The target is a phage tail assembly protein from Fusobacterium.

Target sequence: MIKLSKPLTIGSGENKKELLEIEIKKEDFTAKTLIEAEREFLLTGGVFSKGDMEGSRSYLGYVASKIIGCRFEEIENLAGMDYLRITNLIKGFFDGLELENLTQILLGK

Starting nanobody, numbered sequentially along its chain: QVQLVESGGGLVQAGGSLRLSCAVSGRTSSIYFMGWFRQAPGKEREFVATIKWLGSTTLYADSVKGRFTISRDTAKNMVFLQMNSLKIEDTALYYCAVLEPNLYYVSFEPEAYAYWGQGTQVTVSS

Computed backbone of the complex, before any changes:
Amino acid sequence: MIKLSKPLTIGSGENKKELLEIEIKKEDFTAKTLIEAEREFLLTGGVFSKGDMEGSRSYLGYVASKIIGCRFEEIENLAGMDYLRITNLIKGFFDGLELENLTQILLGK
Amino acid sequence: QVQLVESGGGLVQAGGSLRLSCAVSGRTSSIYFMGWFRQAPGKEREFVATIKWLGSTTLYADSVKGRFTISRDTAKNMVFLQMNSLKIEDTALYYCAVLEPNLYYVSFEPEAYAYWGQGTQVTVSS
């Protein structure tokens, strides 16, 4: 649970909704979500870091937009520190999965 | 290509509870968000709640937040709406709906939803 320093507005027209907090769970990292985030990131001219797609912060921003269910343009309205907190959390989920797998190997599981 | 059948509506006293179900069939691979909408007599359809089909994201209309809970079971292709602390103003025909395919963000407008069920009536009495 990340409490935002200013509200994130999603939606358009008369039916906008303001979010005061963002929750991202392990179950949100579905293949469909990650694939769609990648597609949109590449379509907008994004370029991945060599050998580390999860290390591209802009890609993590698109992952956030697909998890939350908002447009990337709305993600861009986050306070800068909130954007860093959210994208760092997403990066941490990716790193945590790699660490979990390595731990299983080292412990003989 | 998606079919939706709601059930679980009925008559309930104010303060009571009901659980609505929505059976989903057809091509479920195109589903990104599902939602519940409602329509009271003489009024427009209004947003109630939405859930990401694969993931944890949920959003609620302010009028139902804290009282209603949307959930789903993807293995059984079901979406649910648990309605607690029902009020007379919750009386409406309740619809489940599927967001337009390839739209990857929530919408609170009925026009953004491509597939609809026939609805199930909820009537709250004093």
């Amino acid at each position: 649970m990340i409490k935002l320093s200013k509200p994130l507005t999603i939606g358009s027209g008369e039916n906008k909704k303001e979010l005061l907090e963002i929750e991202i769970k392990k179950e949100d990292f579905t293949a469909k979500t990650l694939i769609e985030a990648e597609r949109e990131f590449l379509l907008t001219g994004g370029v991945f870091s060599k050998g580390d797609m999860e290390g591209s912060r802009s890609y993590l921003g698109y992952v956030a937009s697909k998890i939350i269910g908002c447009r990337f343009e709305e993600i861009e309205n986050l306070a800068g520190m909130d954007y860093l907190r959210i994208t760092n959390l997403i990066k941490g989920f990716f790193d945590g999965l790699e660490l979990e797998n390595l731990t299983q190997i080292l412990l003989g599981k | 290509q998606v079919q939706l059948v709601e059930s679980g509506g009925g008559l309930v006293q104010a303060g009571g509870s009901l659980r609505l179900s929505c059976a989903v069939s057809g091509r479920t691979s195109s589903i990104y968000f599902m939602g519940w909408f409602r329509q009271a007599p003489g009024k427009e359809r209004e947003f109630v709640a939405t859930i990401k089909w694969l993931g944890s994201t949920t959003l609620y209309a302010d009028s139902v937040k804290g009282r209603f809970t949307i959930s789903r079971d993807t293995a059984k292709n079901m979406v649910f709406l648990q309605m607690n602390s029902l009020k007379i103003e919750d009386t409406a025909l309740y619809y489940c709906a599927v967001l337009e395919p390839n739209l990857y963000y929530v919408s609170f407008e009925p026009e953004a939803y491509a597939y609809w069920g026939q609805g199930t009536q909820v009537t709250v009495s004093s």

Every structure and outcome here is computed, and none is measured.

## Positions 55 and 104

Q: Binder Gly55 in CDR2 grazes target Glu27, Asp28 and Thr30, while Tyr104 in CDR3 rests against target Glu36 and Lys66. What does G55H+Y104K do?

A: Predicted binding is much weaker, and no reliable pose emerges. Crowding at 55 or losing the ring at 104 could be responsible.

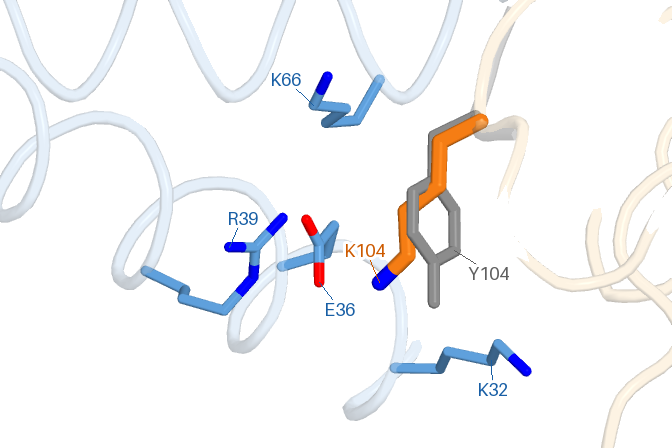
Y104K laid onto the parent pose near target Lys32, Glu36, Arg39 and Lys66, with the old side chain gray, the new one orange and target residues blue. Dashes in these pictures mark polar contacts in a single prediction; the text goes by what most predictions agree on, which may be fewer bonds.

## Position 55

Q: What if G55Y alone replaces that glycine beside target Glu27, Asp28 and Thr30?

A: The variant is a far poorer predicted binder and cannot be placed confidently. The loop may need glycine's small size or backbone freedom.

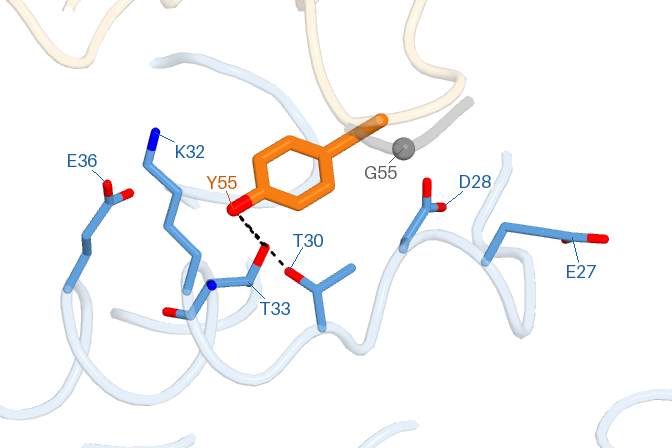
G55Y near target Glu27, Asp28, Thr30 and Thr33.

## Positions 57 and 58

Q: Binder Thr57 hydrogen-bonds to the target's Ile67 backbone and touches its Ile68, while binder Thr58 has no lasting contact. How does T57V+T58K fare?

A: Predicted binding is stronger, and this becomes the parent sequence. Val57 still touches Ile68, and Lys58 finds no steady partner. Among other shifts, binder Lys52 trades a hydrogen bond with target Thr33 for one with the Ile67 backbone. Valine may suit its nonpolar neighbour better, but neither substitution is tested alone.

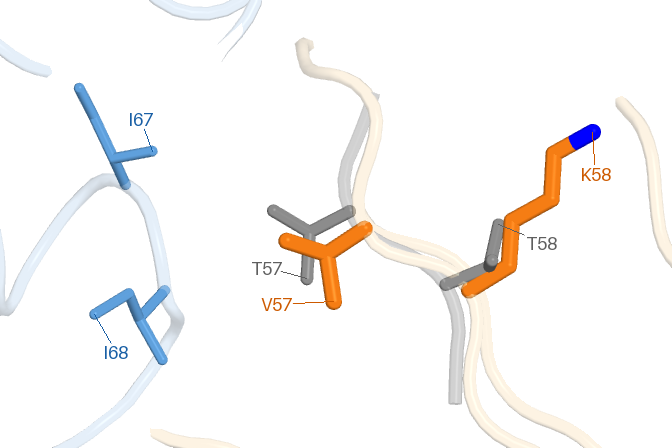
T57V+T58K with target Ile67 and Ile68.

## Position 110

Q: Binder Pro110 in CDR3 makes no steady target contact. What follows from P110G?

A: It is expected to hurt greatly. The binder adopts a different pose, with Gly110 just brushing target Ile105. Proline's rigidity may help hold CDR3 in shape.

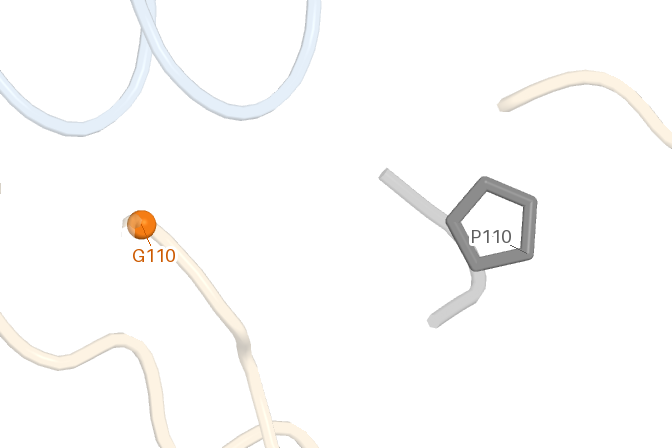
P110G, with the parent binder laid onto the new pose.

## Positions 55 and 57

Q: Binder Gly55 skims target Glu27 and Asp28, and binder Val57 leans on target Ile68. What about G55P+V57A?

A: Predicted binding is far weaker, with no dependable pose. Proline could distort CDR2, and alanine could be too short to reach Ile68.

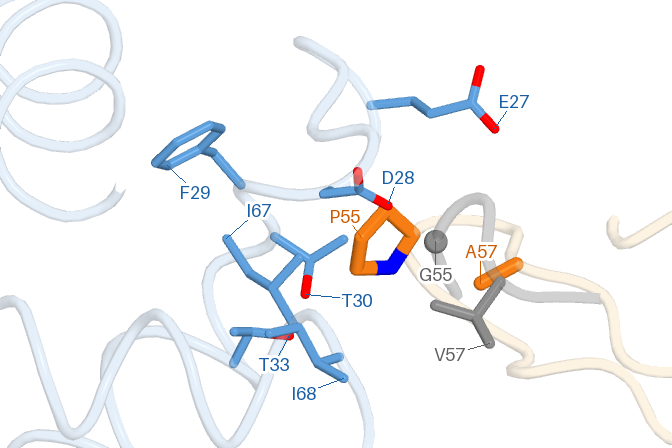
G55P+V57A laid onto the parent pose near target Glu27, Asp28, Ile67 and Ile68.

## Alanine at 108

Q: Binder Phe108 in CDR3 lies against target Ile10, Gly11, Asn15, Lys16 and Lys17. What does F108A do?

A: It gives a much poorer predicted binder whose placement is uncertain. A methyl group probably cannot cover the surface that the ring does.

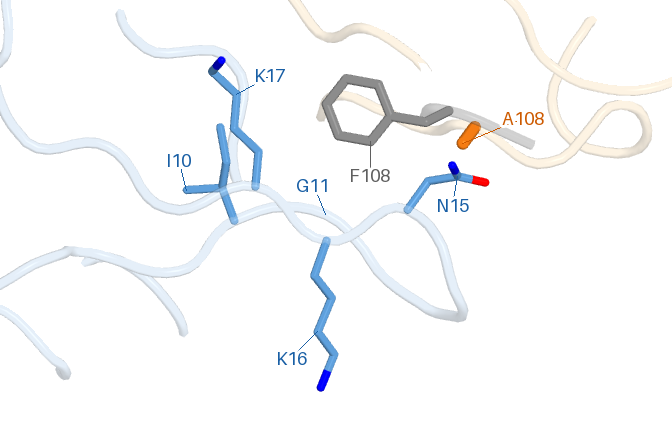
F108A with target Ile10, Gly11, Asn15, Lys16 and Lys17.

## Position 52

Q: Binder Lys52 in CDR2 hydrogen-bonds to the backbone of target Lys66 and Ile67. How does K52Y compare?

A: Predicted binding is much weaker, and no clear pose results. A rigid tyrosine probably cannot reach backbone oxygens as lysine's flexible, amine-tipped chain does.

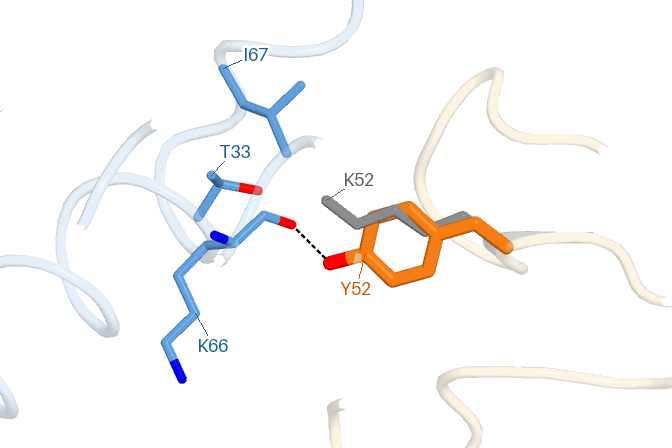
K52Y with target Thr33, Lys66 and Ile67.

## Position 103

Q: Binder Leu103 in CDR3 has no persistent target contact. What happens with L103P?

A: The variant is a better predicted binder and becomes the parent sequence. Pro103 has no steady contact either, but binder Tyr105 gains hydrogen bonds to target Glu74 and the target's Gly11 backbone. Binder Tyr32 and Tyr104 lose their packing against target Lys32 and Lys66, respectively. Proline may stiffen CDR3 in a shape that presents Tyr105 well.

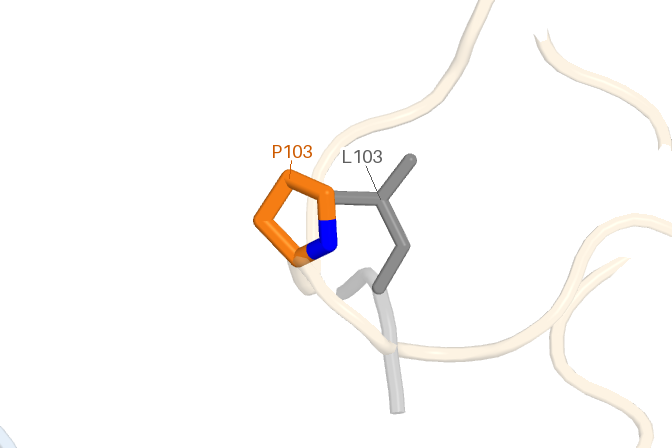
L103P, with no target residue close enough to draw.

## Positions 29 and 56

Q: The backbone of binder Ser29 in CDR1 hydrogen-bonds to target Lys32. Binder Ser56 touches target Lys25 and Glu27 and hydrogen-bonds to target Asp28. What does S29E+S56Y bring?

A: The pair is expected to hurt badly, leaving the pose unresolved. Tyrosine may be too large to bond to Asp28 as serine does, though glutamate's added charge could also matter.

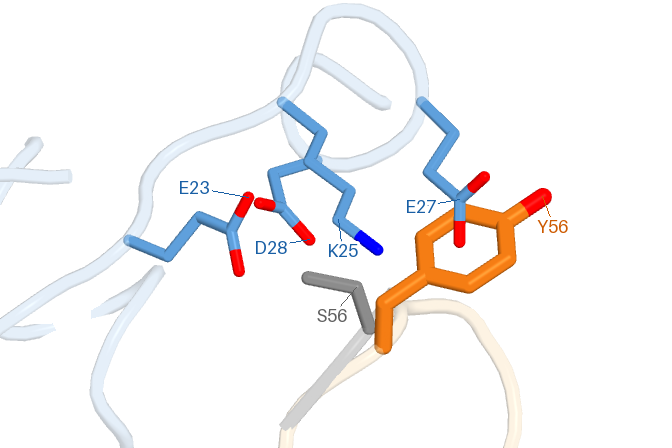
S56Y laid onto the parent pose near target Glu23, Lys25, Glu27 and Asp28.

## Position 57

Q: Binder Val57 sits against target Ile68. How does V57F fare?

A: Predicted binding is far weaker. Phe57 keeps Ile68 and also reaches target Ile10 and Leu19, but target Lys17 loses its hydrogen bond to the binder's Tyr60 backbone and its salt bridge with binder Asp62. The ring seems to gain nonpolar contact at the expense of these framework links.

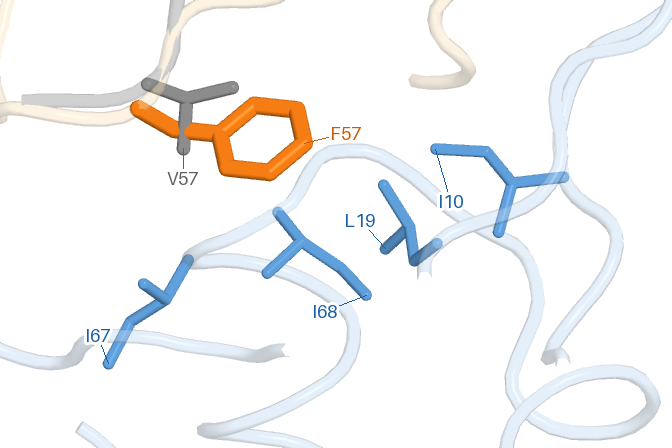
V57F with target Ile10, Leu19, Ile67 and Ile68.

## Positions 106 and 108

Q: Binder Val106 touches target Ile10 and Gly69 and pairs backbone to backbone with target Ser12 and Gly69. Binder Phe108 covers the target patch around Ile10 and Lys17. What about V106T+F108Y?

A: This is a much poorer predicted binder. The pose shifts, with Thr106 meeting target Arg71 and Tyr108 hydrogen-bonding to target Glu74. The added hydroxyls may favor polar partners over the original packing.

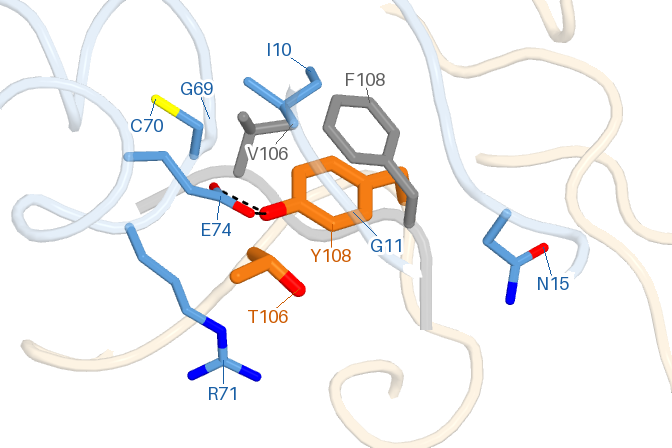
V106T+F108Y near target Ile10, Gly11, Cys70, Arg71 and Glu74, with the parent binder laid onto the new pose.

## Positions 104 and 105

Q: Binder Tyr104 touches target Glu36 and bonds through its backbone to target Lys66. Binder Tyr105 lies against target Gly11, Ser12, Cys70, Arg71 and Glu74, hydrogen-bonding to Glu74 and the Gly11 backbone. What does Y104F+Y105F do?

A: Predicted binding is much weaker, with no trustworthy pose. Only the hydroxyls are removed, so Tyr105's hydrogen bonds are a plausible cause, though position 104 may contribute.

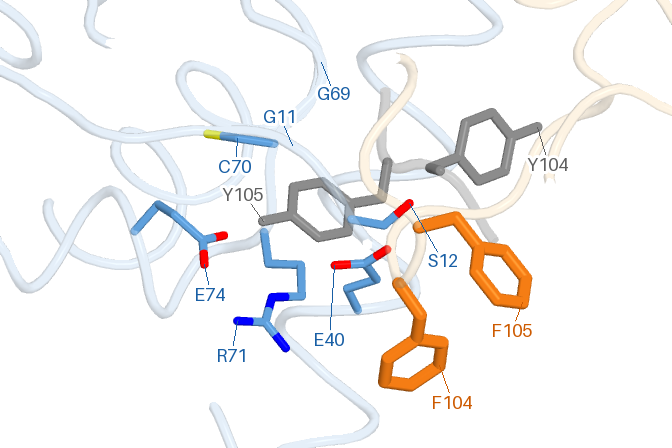
Y104F+Y105F laid onto the parent pose near target Gly11, Glu40, Arg71 and Glu74.

## Leucine at 108

Q: Binder Phe108 contacts target Ile10, Gly11 and Asn15 through Lys17. How does F108L compare?

A: It is expected to hurt severely, and the binder's position is unclear. Together with F108A, this suggests that the patch needs a broad, flat ring as well as nonpolar character.

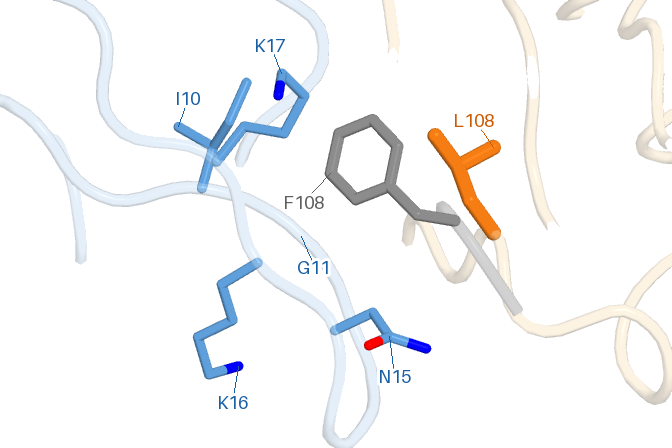
F108L laid onto the parent pose near target Ile10, Gly11 and Asn15 through Lys17.

## Positions 29 and 108

Q: Binder Ser29 bonds through its backbone to target Lys32, and binder Phe108 covers the same target patch around Ile10. What comes of S29L+F108L?

A: The result is a far poorer predicted binder than the parent sequence, without a credible pose. F108L alone does likewise, so the effect of S29L is unknown.

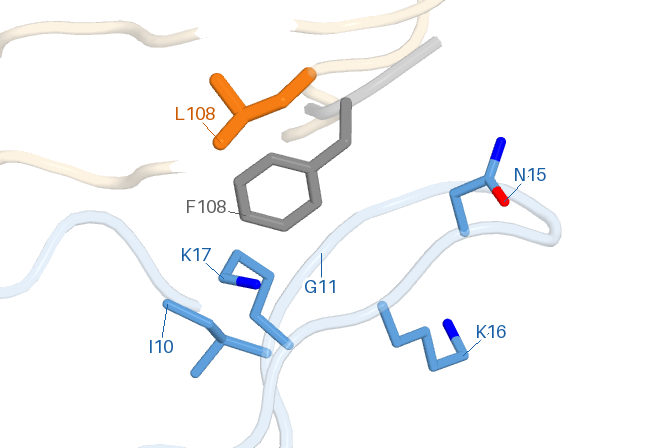
F108L from this variant laid onto the parent pose near target Ile10, Asn15 and Lys17.

## Positions 33 and 105

Q: Binder Phe33 in CDR1 rests on target Gly69, while binder Tyr105 bridges target Gly11 and Glu74. What does F33L+Y105N do?

A: Predicted binding is far weaker, and no pose is well supported. Each substitution replaces a ring with a smaller side chain, so either could remove needed packing.

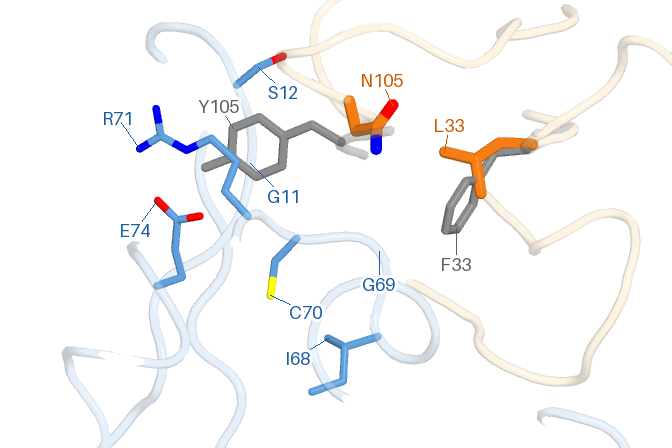
F33L+Y105N laid onto the parent pose near target Gly11, Gly69, Arg71 and Glu74.

## Positions 57 and 106

Q: Binder Val57 touches target Ile68, and binder Val106 sits against target Ile10 and Gly69. How does V57I+V106T fare?

A: The pair is expected to hurt greatly and yields no reliable placement. Extra bulk at 57 or polarity at 106 would each fit earlier variants, but their effects cannot be separated.

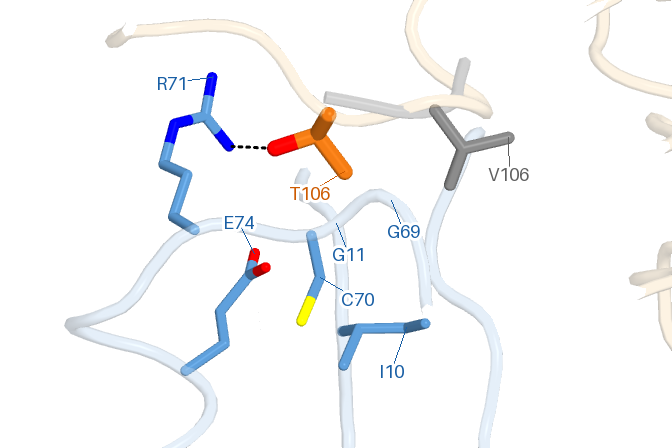
V106T with target Ile10, Gly11, Gly69 and Arg71.

## The resulting design

The best design carries T57V+T58K+L103P. Its predicted binding is much stronger than the starting nanobody's, and its interface is modelled with moderate confidence.

Final sequence: QVQLVESGGGLVQAGGSLRLSCAVSGRTSSIYFMGWFRQAPGKEREFVATIKWLGSVKLYADSVKGRFTISRDTAKNMVFLQMNSLKIEDTALYYCAVLEPNPYYVSFEPEAYAYWGQGTQVTVSS

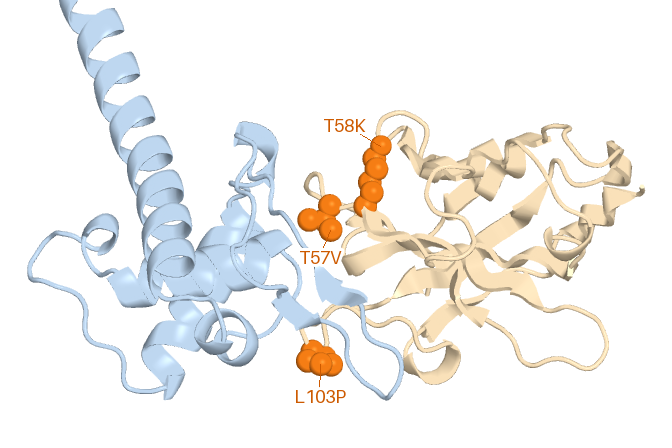
The final complex, with the target pale blue, the binder pale orange and side chains that differ from the start as orange spheres.

## What this target wants

In binder CDR3, the predictions favor tyrosine at 105 to bridge target Gly11 and Glu74, valine at 106 against target Ile10 and Gly69, and phenylalanine at 108 over the target patch around Ile10 and Lys17. Proline is favored at 103 and 110, probably for loop shape.

In CDR2, they favor lysine at 52 to reach the target backbone, glycine at 55, serine at 56 to bond with target Asp28, and a compact valine at 57, carried together with Lys58. Binder Ser29, Phe33, Tyr104, Ser107 and Glu109 add contacts, and framework Tyr60 and Asp62 hold target Lys17. The preferences at 56, 105 and 106 rest on paired substitutions and are less certain.

The predictions argue against bulky residues at binder positions 55 to 57, smaller side chains at 108 and glycine at 110. More tentatively, they disfavor adding or removing hydroxyls on CDR3's packing side chains.